# Side-chain swaps in a nanobody against a heavy-metal-associated domain

The target is a heavy-metal-associated domain-containing protein from Eubacteriales: MRVFMSKQYLLEGLCCEKCAAKIEKGINQLGGVQKAAVDPETTILSIDFKPDATADSLFEEIKKIVETNDPDVVIKNGVA

The starting binder is a 119-residue nanobody: QVKLQESGGGLVQPGGSLRLSCASSVPVSTIDRNGWYRQAPGKQRELVAGIYSGGGTSYADSVKGRFTISRDDAKNTVFLQMNSLTTEDTAVYYCNAIKFEGELFNPYWGQGTQVTVSS

Here is the predicted structure of the unmutated complex.
């Protein structure tokens, strides 16, 4: 049985709801993404991945979407 | 657990200044993002200012040039300097911390401090 993988990132420098919405929309359109949400209040990006995808395999595409929609934002992930 | 305690609120005349403080129960150097938020009666809570562990800051358009967020690691405190206050700035101001723990960014909130701008 496959379990959906979830990952959170901090979008450092995110300053507007319009930018948050564009990032969210772009990430939701990626193959391999089940659901993505950007919380403009906390600047946290949350992504649920489809069973055949991993966060590592999609990270560069996610980063490109973030940077394209707001070049001043730096995407950070947590390291356990 | 991160415990946050705001202070420095009060009554001030338009054009005046206040400095809010937010004391943290953990070193602020271990917090990924600190923020100041405000909520006026009958309105939704809004972000006022944010500061990230790398030093980057962000501000709501309504406060740019008037408010400054800062962190003092030695005092374990986050500050919001508020200048050129108007009645539109009247609200309860909340301190926030976001700390990565395990696999999640966890938000923590203070109790709030009242700021009233009135002639």
């Amino acid at each position: 049985m496959r379990v959906f993988m979830s990952k959170q990132y901090l979008l450092e420098g995110l300053c507007c709801e319009k930018c948050a919405a564009k990032i969210e929309k772009g990430i939701n359109q990626l193959g391999g993404v089940q659901k993505a949400a950007v919380d403009p209040e906390t600047t946290i990006l949350s992504i649920d991945f489809k069973p055949d995808a991993t966060a590592d395999s999609l990270f560069e595409e996610i980063k490109k979407i973030v940077e394209t929609n707001d070049p001043d934002v730096v995407i950070k992930n947590g390291v356990a | 657990q991160v415990k946050l305690q705001e202070s420095g609120g009060g009554l001030v005349q338009p054009g005046g200044s206040l400095r809010l403080s937010c004391a943290s129960s953990v070193p602020v150097s271990t917090i990924d993002r600190n923020g100041w938020y405000r909520q006026a009666p009958g309105k939704q809570r809004e972000l006022v200012a944010g500061i990230y562990s790398g030093g980057g800051t962000s501000y709501a358009d309504s406060v740019k040039g008037r408010f400054t967020i800062s962190r003092d690691d030695a005092k374990n405190t986050v500050f919001l300097q508020m200048n050129s206050l108007t009645t539109e700035d009247t609200a309860v101001y909340y301190c926030n911390a976001i700390k990565f723990e395990g696999e999640l960014f966890n938000p923590y909130w203070g109790q709030g401090t009242q700021v009233t701008v009135s002639s």

The site comprises target strand residues S6 to L10, E12, I44 and K76, with loop residues G13, E41, T42 and N77 to V79. The nanobody, numbered sequentially along its chain, meets it with its three CDR loops and part of its framework. All structures and binding effects here come from computation, and none is measured. Each mutant is made from, and compared with, the best design so far, called the reference.

## D32->Y + F105->S

The sequence containing D32->Y + F105->S is predicted to bind far more loosely. In the reference, F105 of CDR3 lies against target Q8, Y9, L10 and I44, its backbone hydrogen-bonded to Q8, while D32 of CDR1 only grazes L10. The mutant cannot be placed reliably. Losing the large ring is the likelier cause, although neither swap is isolated.

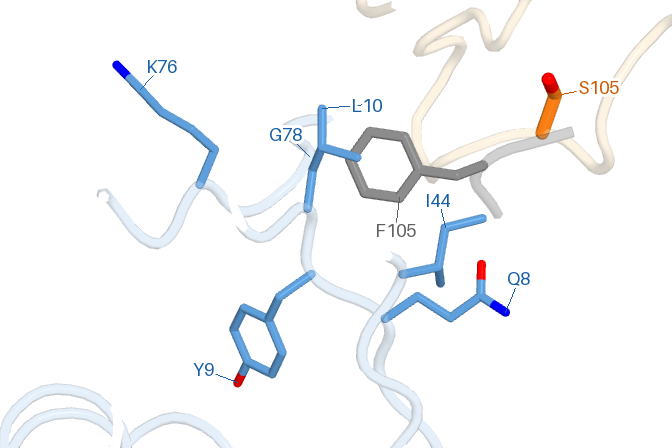
F105->S laid onto the reference pose near target Q8, Y9, L10 and I44, with the old side chain gray, the new orange and target residues blue. The close-ups each come from a single predicted structure, whose polar contacts are dashed; the description keeps to bonds found in a majority of the models.

## F100->Y + F105->Q

Swapping in F100->Y + F105->Q is expected to leave a much weaker binder. F100 of CDR3 rests on target G78 and V79, so both swaps bring polar groups into nonpolar contacts. No dependable pose emerges to show which matters more.

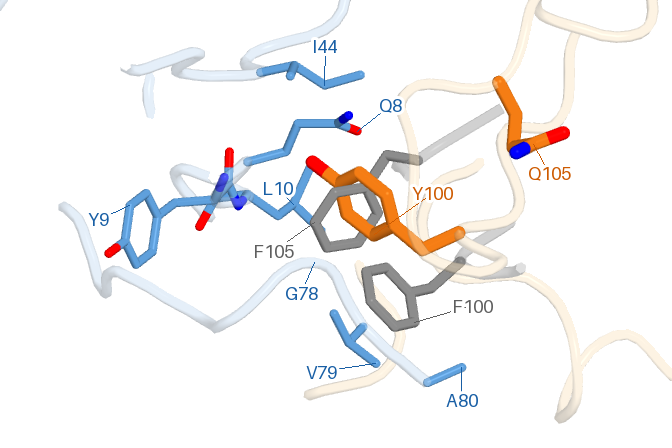
F100->Y + F105->Q beside target Q8 to L10, I44 and G78 to A80.

## S53->F + I98->A

With S53->F + I98->A, the nanobody is expected to bind less tightly. S53 of CDR2 only brushes target E12, whereas I98 of CDR3 sits against T42 and I44. Alanine may leave a gap, or phenylalanine may crowd the interface, but the mutant's placement is uncertain.

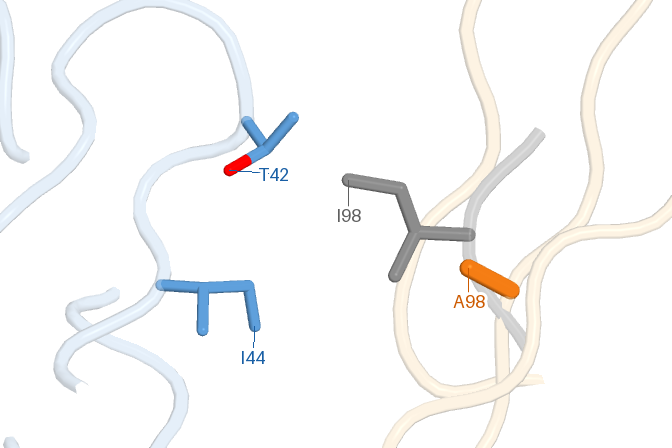
I98->A beside target T42 and I44.

## G102->Y + L104->F

The predicted affinity of G102->Y + L104->F comes out ahead, and this mutant becomes the reference. G102 has no steady target contact, while tyrosine just reaches target A80. Phenylalanine at 104 lies on target Q8, as leucine does. Such small differences explain little, though the rings may add surface or steady CDR3.

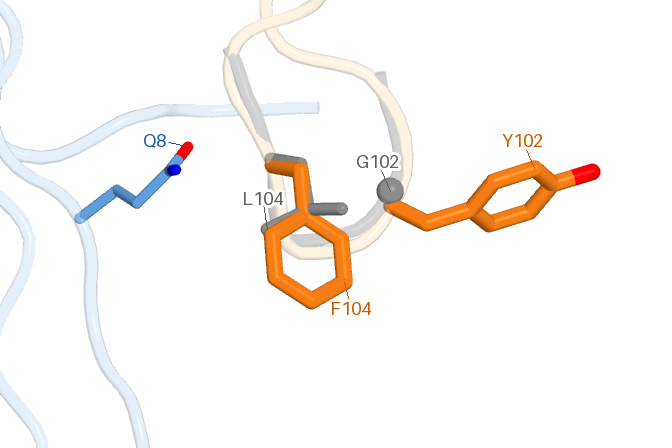
G102->Y + L104->F with target Q8.

## R33->Y + Y52->R

R33->Y + Y52->R is predicted to strongly disfavor complex formation. R33 of CDR1 touches target L10 and hydrogen-bonds to the E41 backbone. Y52 of CDR2 covers target L10, E12 and G13 and hydrogen-bonds to T43. With both replaced, the model finds no convincing arrangement.

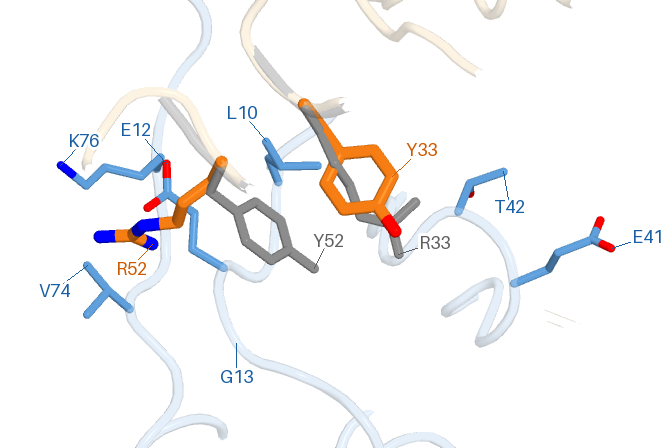
R33->Y + Y52->R laid onto the reference pose near target L10, E12, G13 and E41.

## Y52->R + F104->V

For Y52->R + F104->V, the computed verdict is an impaired binder. Arginine forms a salt bridge with target E12, but gives up L10, G13 and T43 and approaches the positive K76, which may offset the attraction. Valine still meets target Q8. The pose shifts, moving the hydrogen bond of binder R33 from the target backbone at E41 to T42.

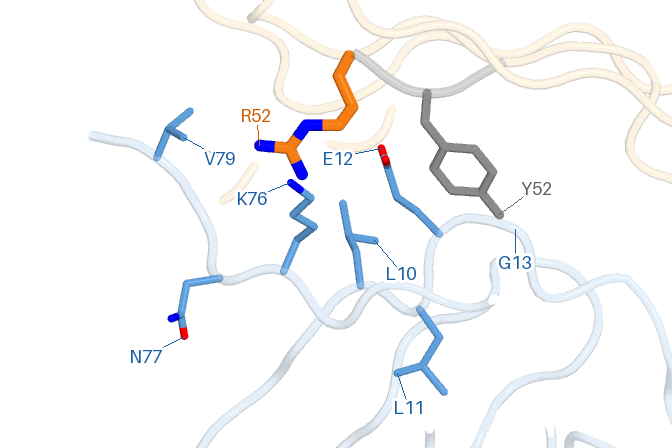
Y52->R among target L10, E12, G13 and K76.

## F100->L

The F100->L sequence is modelled as binding more loosely. The reference ring spans target G78, V79 and A80, while leucine reaches only G78. That loss apparently outweighs a new salt bridge from binder D32 to target K76 and a hydrogen bond from Y52 to the target's G13 backbone.

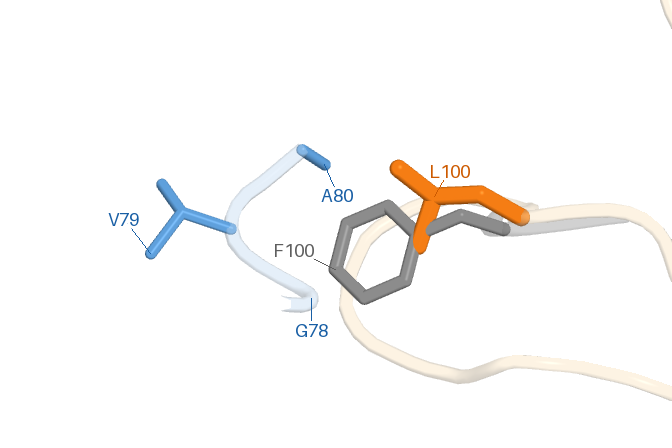
F100->L beside target G78, V79 and A80.

## Y52->D + F105->I

Introducing Y52->D + F105->I is predicted to weaken binding greatly. Both rings that contact target L10 disappear, and no trustworthy pose remains. Aspartate may be repelled by target E12, and branched isoleucine may fit poorly where a flat ring lay.

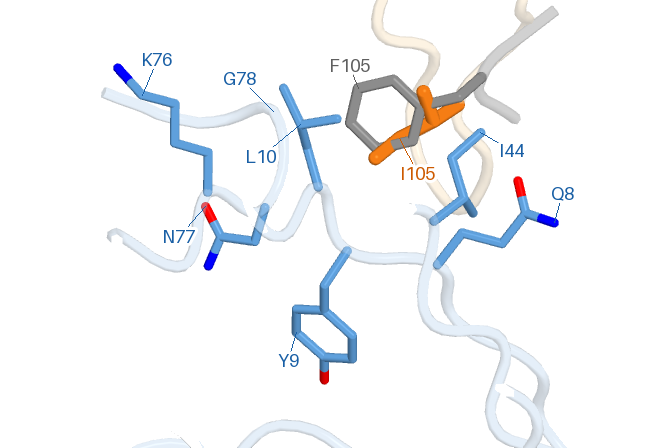
F105->I among target Q8 to L10, I44 and K76 to G78.

## S53->D + F100->N

With S53->D + F100->N, tighter binding is expected, and both swaps enter the reference. D53 forms a salt bridge with target K76 despite lying near the negative E12. N100 keeps contact with target G78 and trades packing on V79 and A80 for a hydrogen bond to the V79 backbone, which a leucine side chain cannot make. Salt bridges also appear from binder D32 to target K76 and from binder E103 to target K7. This polar network plausibly explains the gain, but neither swap can be credited alone.

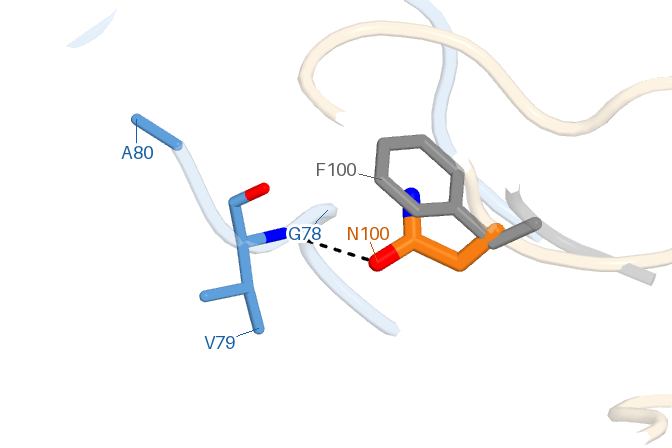
F100->N beside target G78, V79 and A80.

## Y52->H + F105->W

The modelled affinity of Y52->H + F105->W falls far behind the reference. F105 now nestles among target Q8 to L10, I44 and K76 to G78, where tryptophan may be too large. Histidine may fall short of tyrosine's hydrogen bonds to target L11 and T43. The mutant's pose is too uncertain to check either idea.

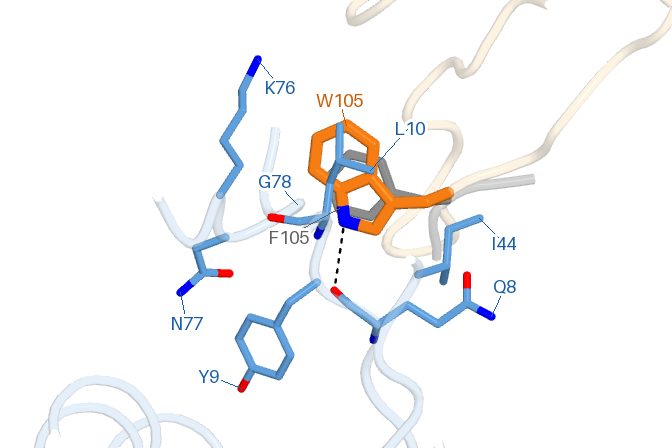
F105->W among target Q8 to L10, I44 and K76 to G78.

## Y52->L + Y102->G

In the prediction, Y52->L + Y102->G heavily disfavors the complex. Leucine keeps target E12 but loses L10 and, lacking a hydroxyl, the bonds to L11 and T43. Glycine gives up target A80 and merely skims V79. Although binder W109 gains contact with target E41, binder R33 and N100 lose their hydrogen bonds to the target backbone, suggesting a wider loosening.

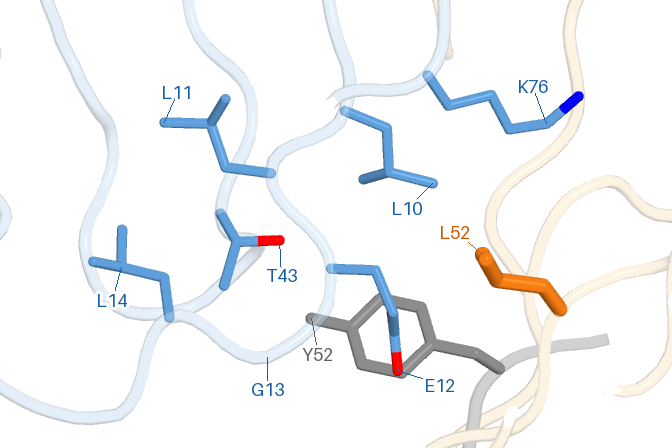
Y52->L beside target L10 to L14, T43 and K76.

## Y102->R + F104->Y

The predicted verdict on Y102->R + F104->Y is a severely impaired binder. Arginine exchanges packing on target A80 for glancing contact with G78 and V79. Tyrosine at 104 keeps target Q8 but loses S6, which the reference phenylalanine now reaches. Either loss could contribute.

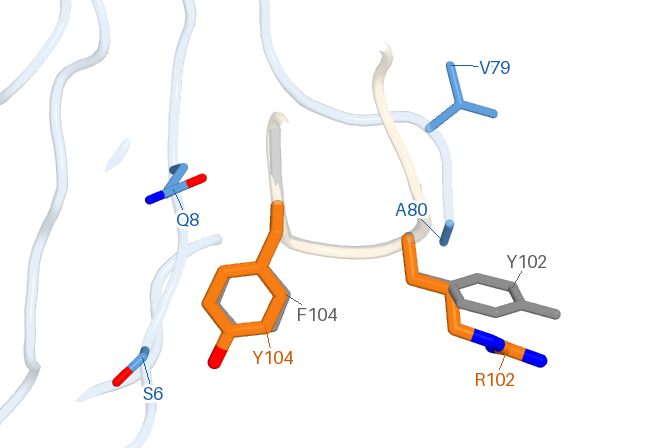
Y102->R + F104->Y with target S6, Q8, V79 and A80.

## Y102->L + F105->L

The sequence carrying Y102->L + F105->L is computed to bind much more loosely. It has no reliable placement. Leucine is hydrophobic, but may be too small to replace the rings against target A80 and the patch around L10 and I44.

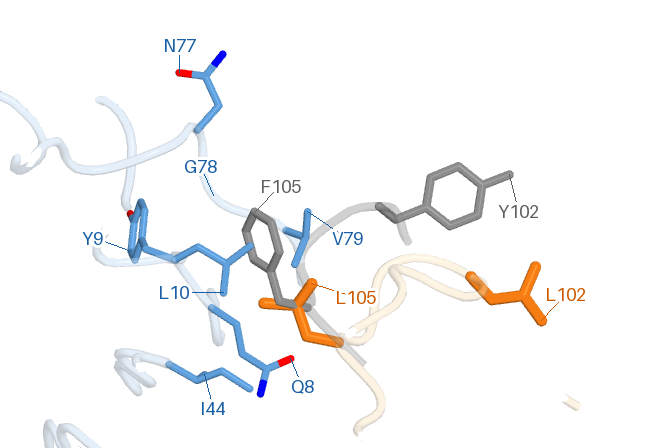
Y102->L + F105->L near target Q8 to L10, I44 and N77 to V79.

## E103->Q + F105->Y

Swapping in E103->Q + F105->Y is expected to give a weaker binder. Glutamine preserves the backbone pairing with target Q8 but reduces the K7 salt bridge to a hydrogen bond. Tyrosine retains most of phenylalanine's contacts, losing target K76 and N77, and binder D32 and D53 both release K76. Weaker charge pairing is a plausible cause.

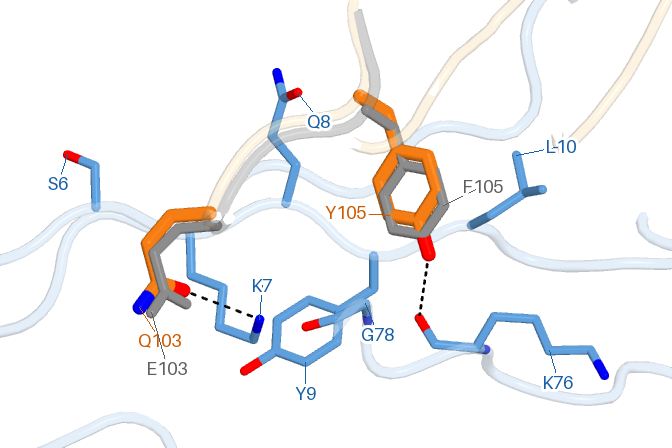
E103->Q + F105->Y beside target S6 to L10, K76 and G78.

## I98->L + F105->L

With I98->L + F105->L, predicted binding is far less tight. L98 still meets target T42 and I44, whereas L105 loses Y9 and K76 to G78 and picks up V79. The salt bridges to target K76 vanish, as does binder N100's contact with G78. This points to position 105 without isolating it.

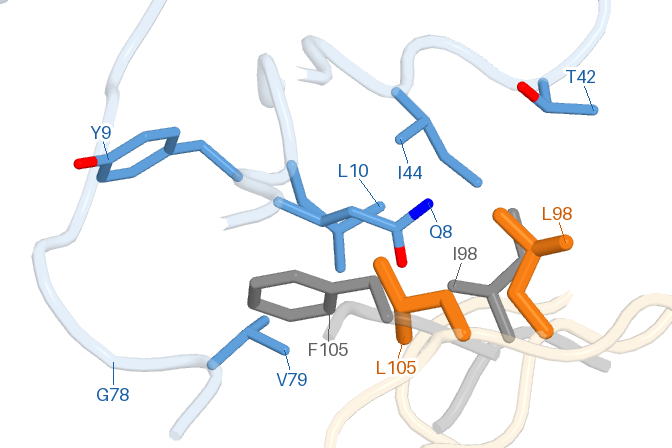
I98->L + F105->L among target Q8 to L10, T42, I44, G78 and V79.

## F104->I

The computed affinity of F104->I comes out far behind. Isoleucine holds target Q8 but loses S6, and neighboring E103 loses its packing on target K7 and its backbone bond to Q8. Small gains at binder Y52 and N100 do not compensate. A side chain branched so near the backbone may distort the pairing of CDR3 with the target strand, consistent with the earlier valine mutant.

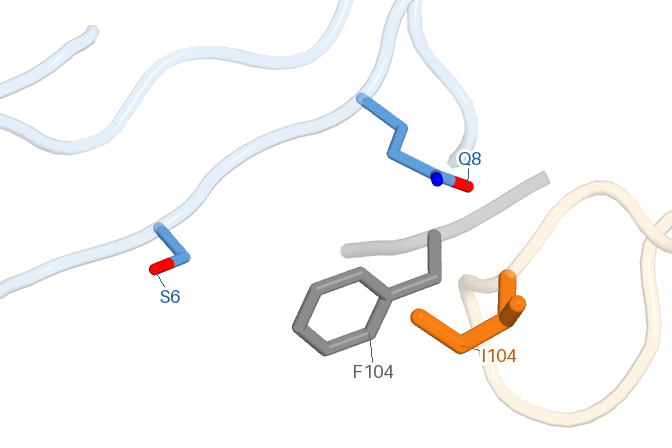
F104->I beside target S6 and Q8.

## D32->E + I98->S

D32->E + I98->S is expected to sharply disfavor complex formation. No credible pose results. Glutamate keeps the charge that pairs with target K76 but lengthens its reach, while serine removes the nonpolar bulk against target T42 and I44, chemically the more drastic change.

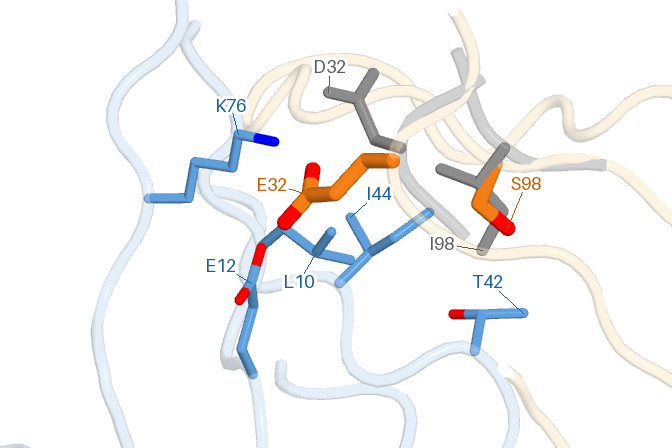
D32->E + I98->S laid onto the reference pose near target T42, I44 and K76.

## Y102->D + E103->D

For Y102->D + E103->D, the modelled verdict is a greatly impaired binder. The ring on target A80 becomes a small acid, and the shorter side chain at 103 may miss target K7. Without a settled pose, both explanations remain conjecture.

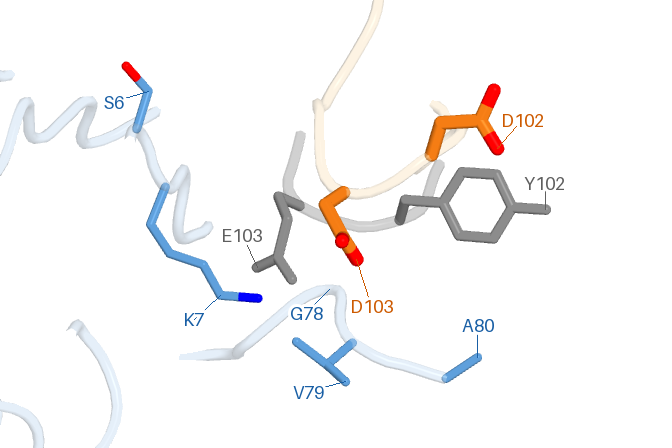
Y102->D + E103->D near target S6, K7 and G78 to A80.

## R33->F

The sequence containing R33->F is predicted to bind more tightly and becomes the reference. Arginine's bond to the target E41 backbone and its contact with T42 give way to a light touch on L10. Binder I98, P107 and W109 gain contacts with target L10, I44 and E41, respectively, while binder Y52 loses L10 and T43. The benefit therefore seems indirect, perhaps from neighboring nonpolar groups settling closer.

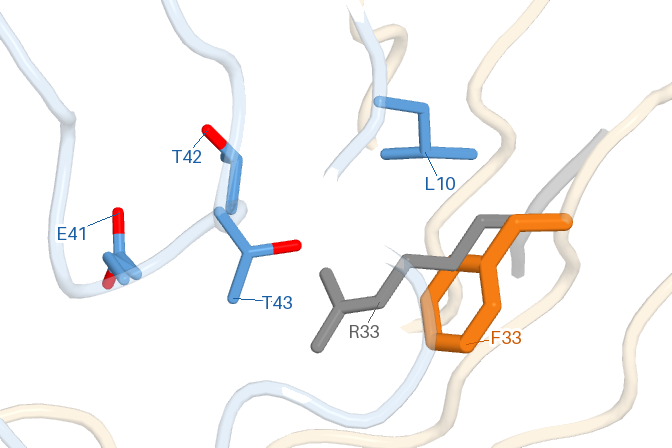
R33->F beside target L10, E41, T42 and T43.

## The resulting design

The best design carries R33->F + S53->D + F100->N + G102->Y + L104->F and is predicted to bind far better than the start: QVKLQESGGGLVQPGGSLRLSCASSVPVSTIDFNGWYRQAPGKQRELVAGIYDGGGTSYADSVKGRFTISRDDAKNTVFLQMNSLTTEDTAVYYCNAIKNEYEFFNPYWGQGTQVTVSS

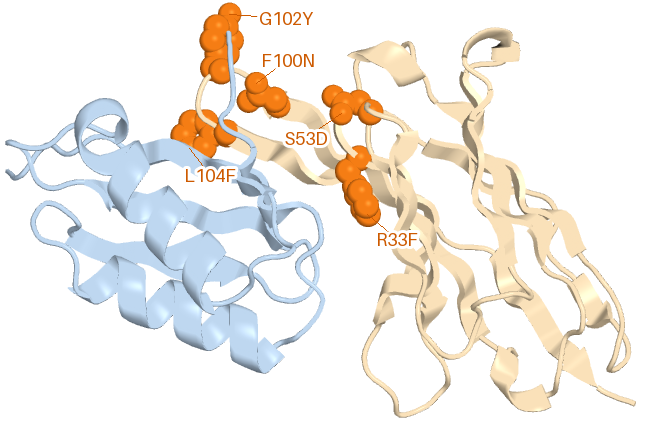
The final complex, with the target pale blue, the binder pale orange and the side chains that differ from the start as orange spheres.

## What the target asks of a binder

The predictions favor a CDR3 that pairs with target Q8 through its backbone and sets F105 between Y9, L10, I44 and K76 to G78. Every mutant replacing F105, Y52 or I98 fares worse, although each carries a second swap. Single swaps support phenylalanine over isoleucine at binder position 104 and over arginine at 33. Tyrosine at 102, against target A80, is supported only in combination.

Around this core, the favored design matches polar groups: D32 and D53 with target K76, E103 with target K7, and N100 with the target's V79 backbone. Framework Y37, R45 and W109 engage target E41 but are never varied. The predictions argue against shrinking I98, placing charge at 52 or 102, branching the side chain near the backbone at 104, and giving up the phenyl ring at 105, even for another aromatic.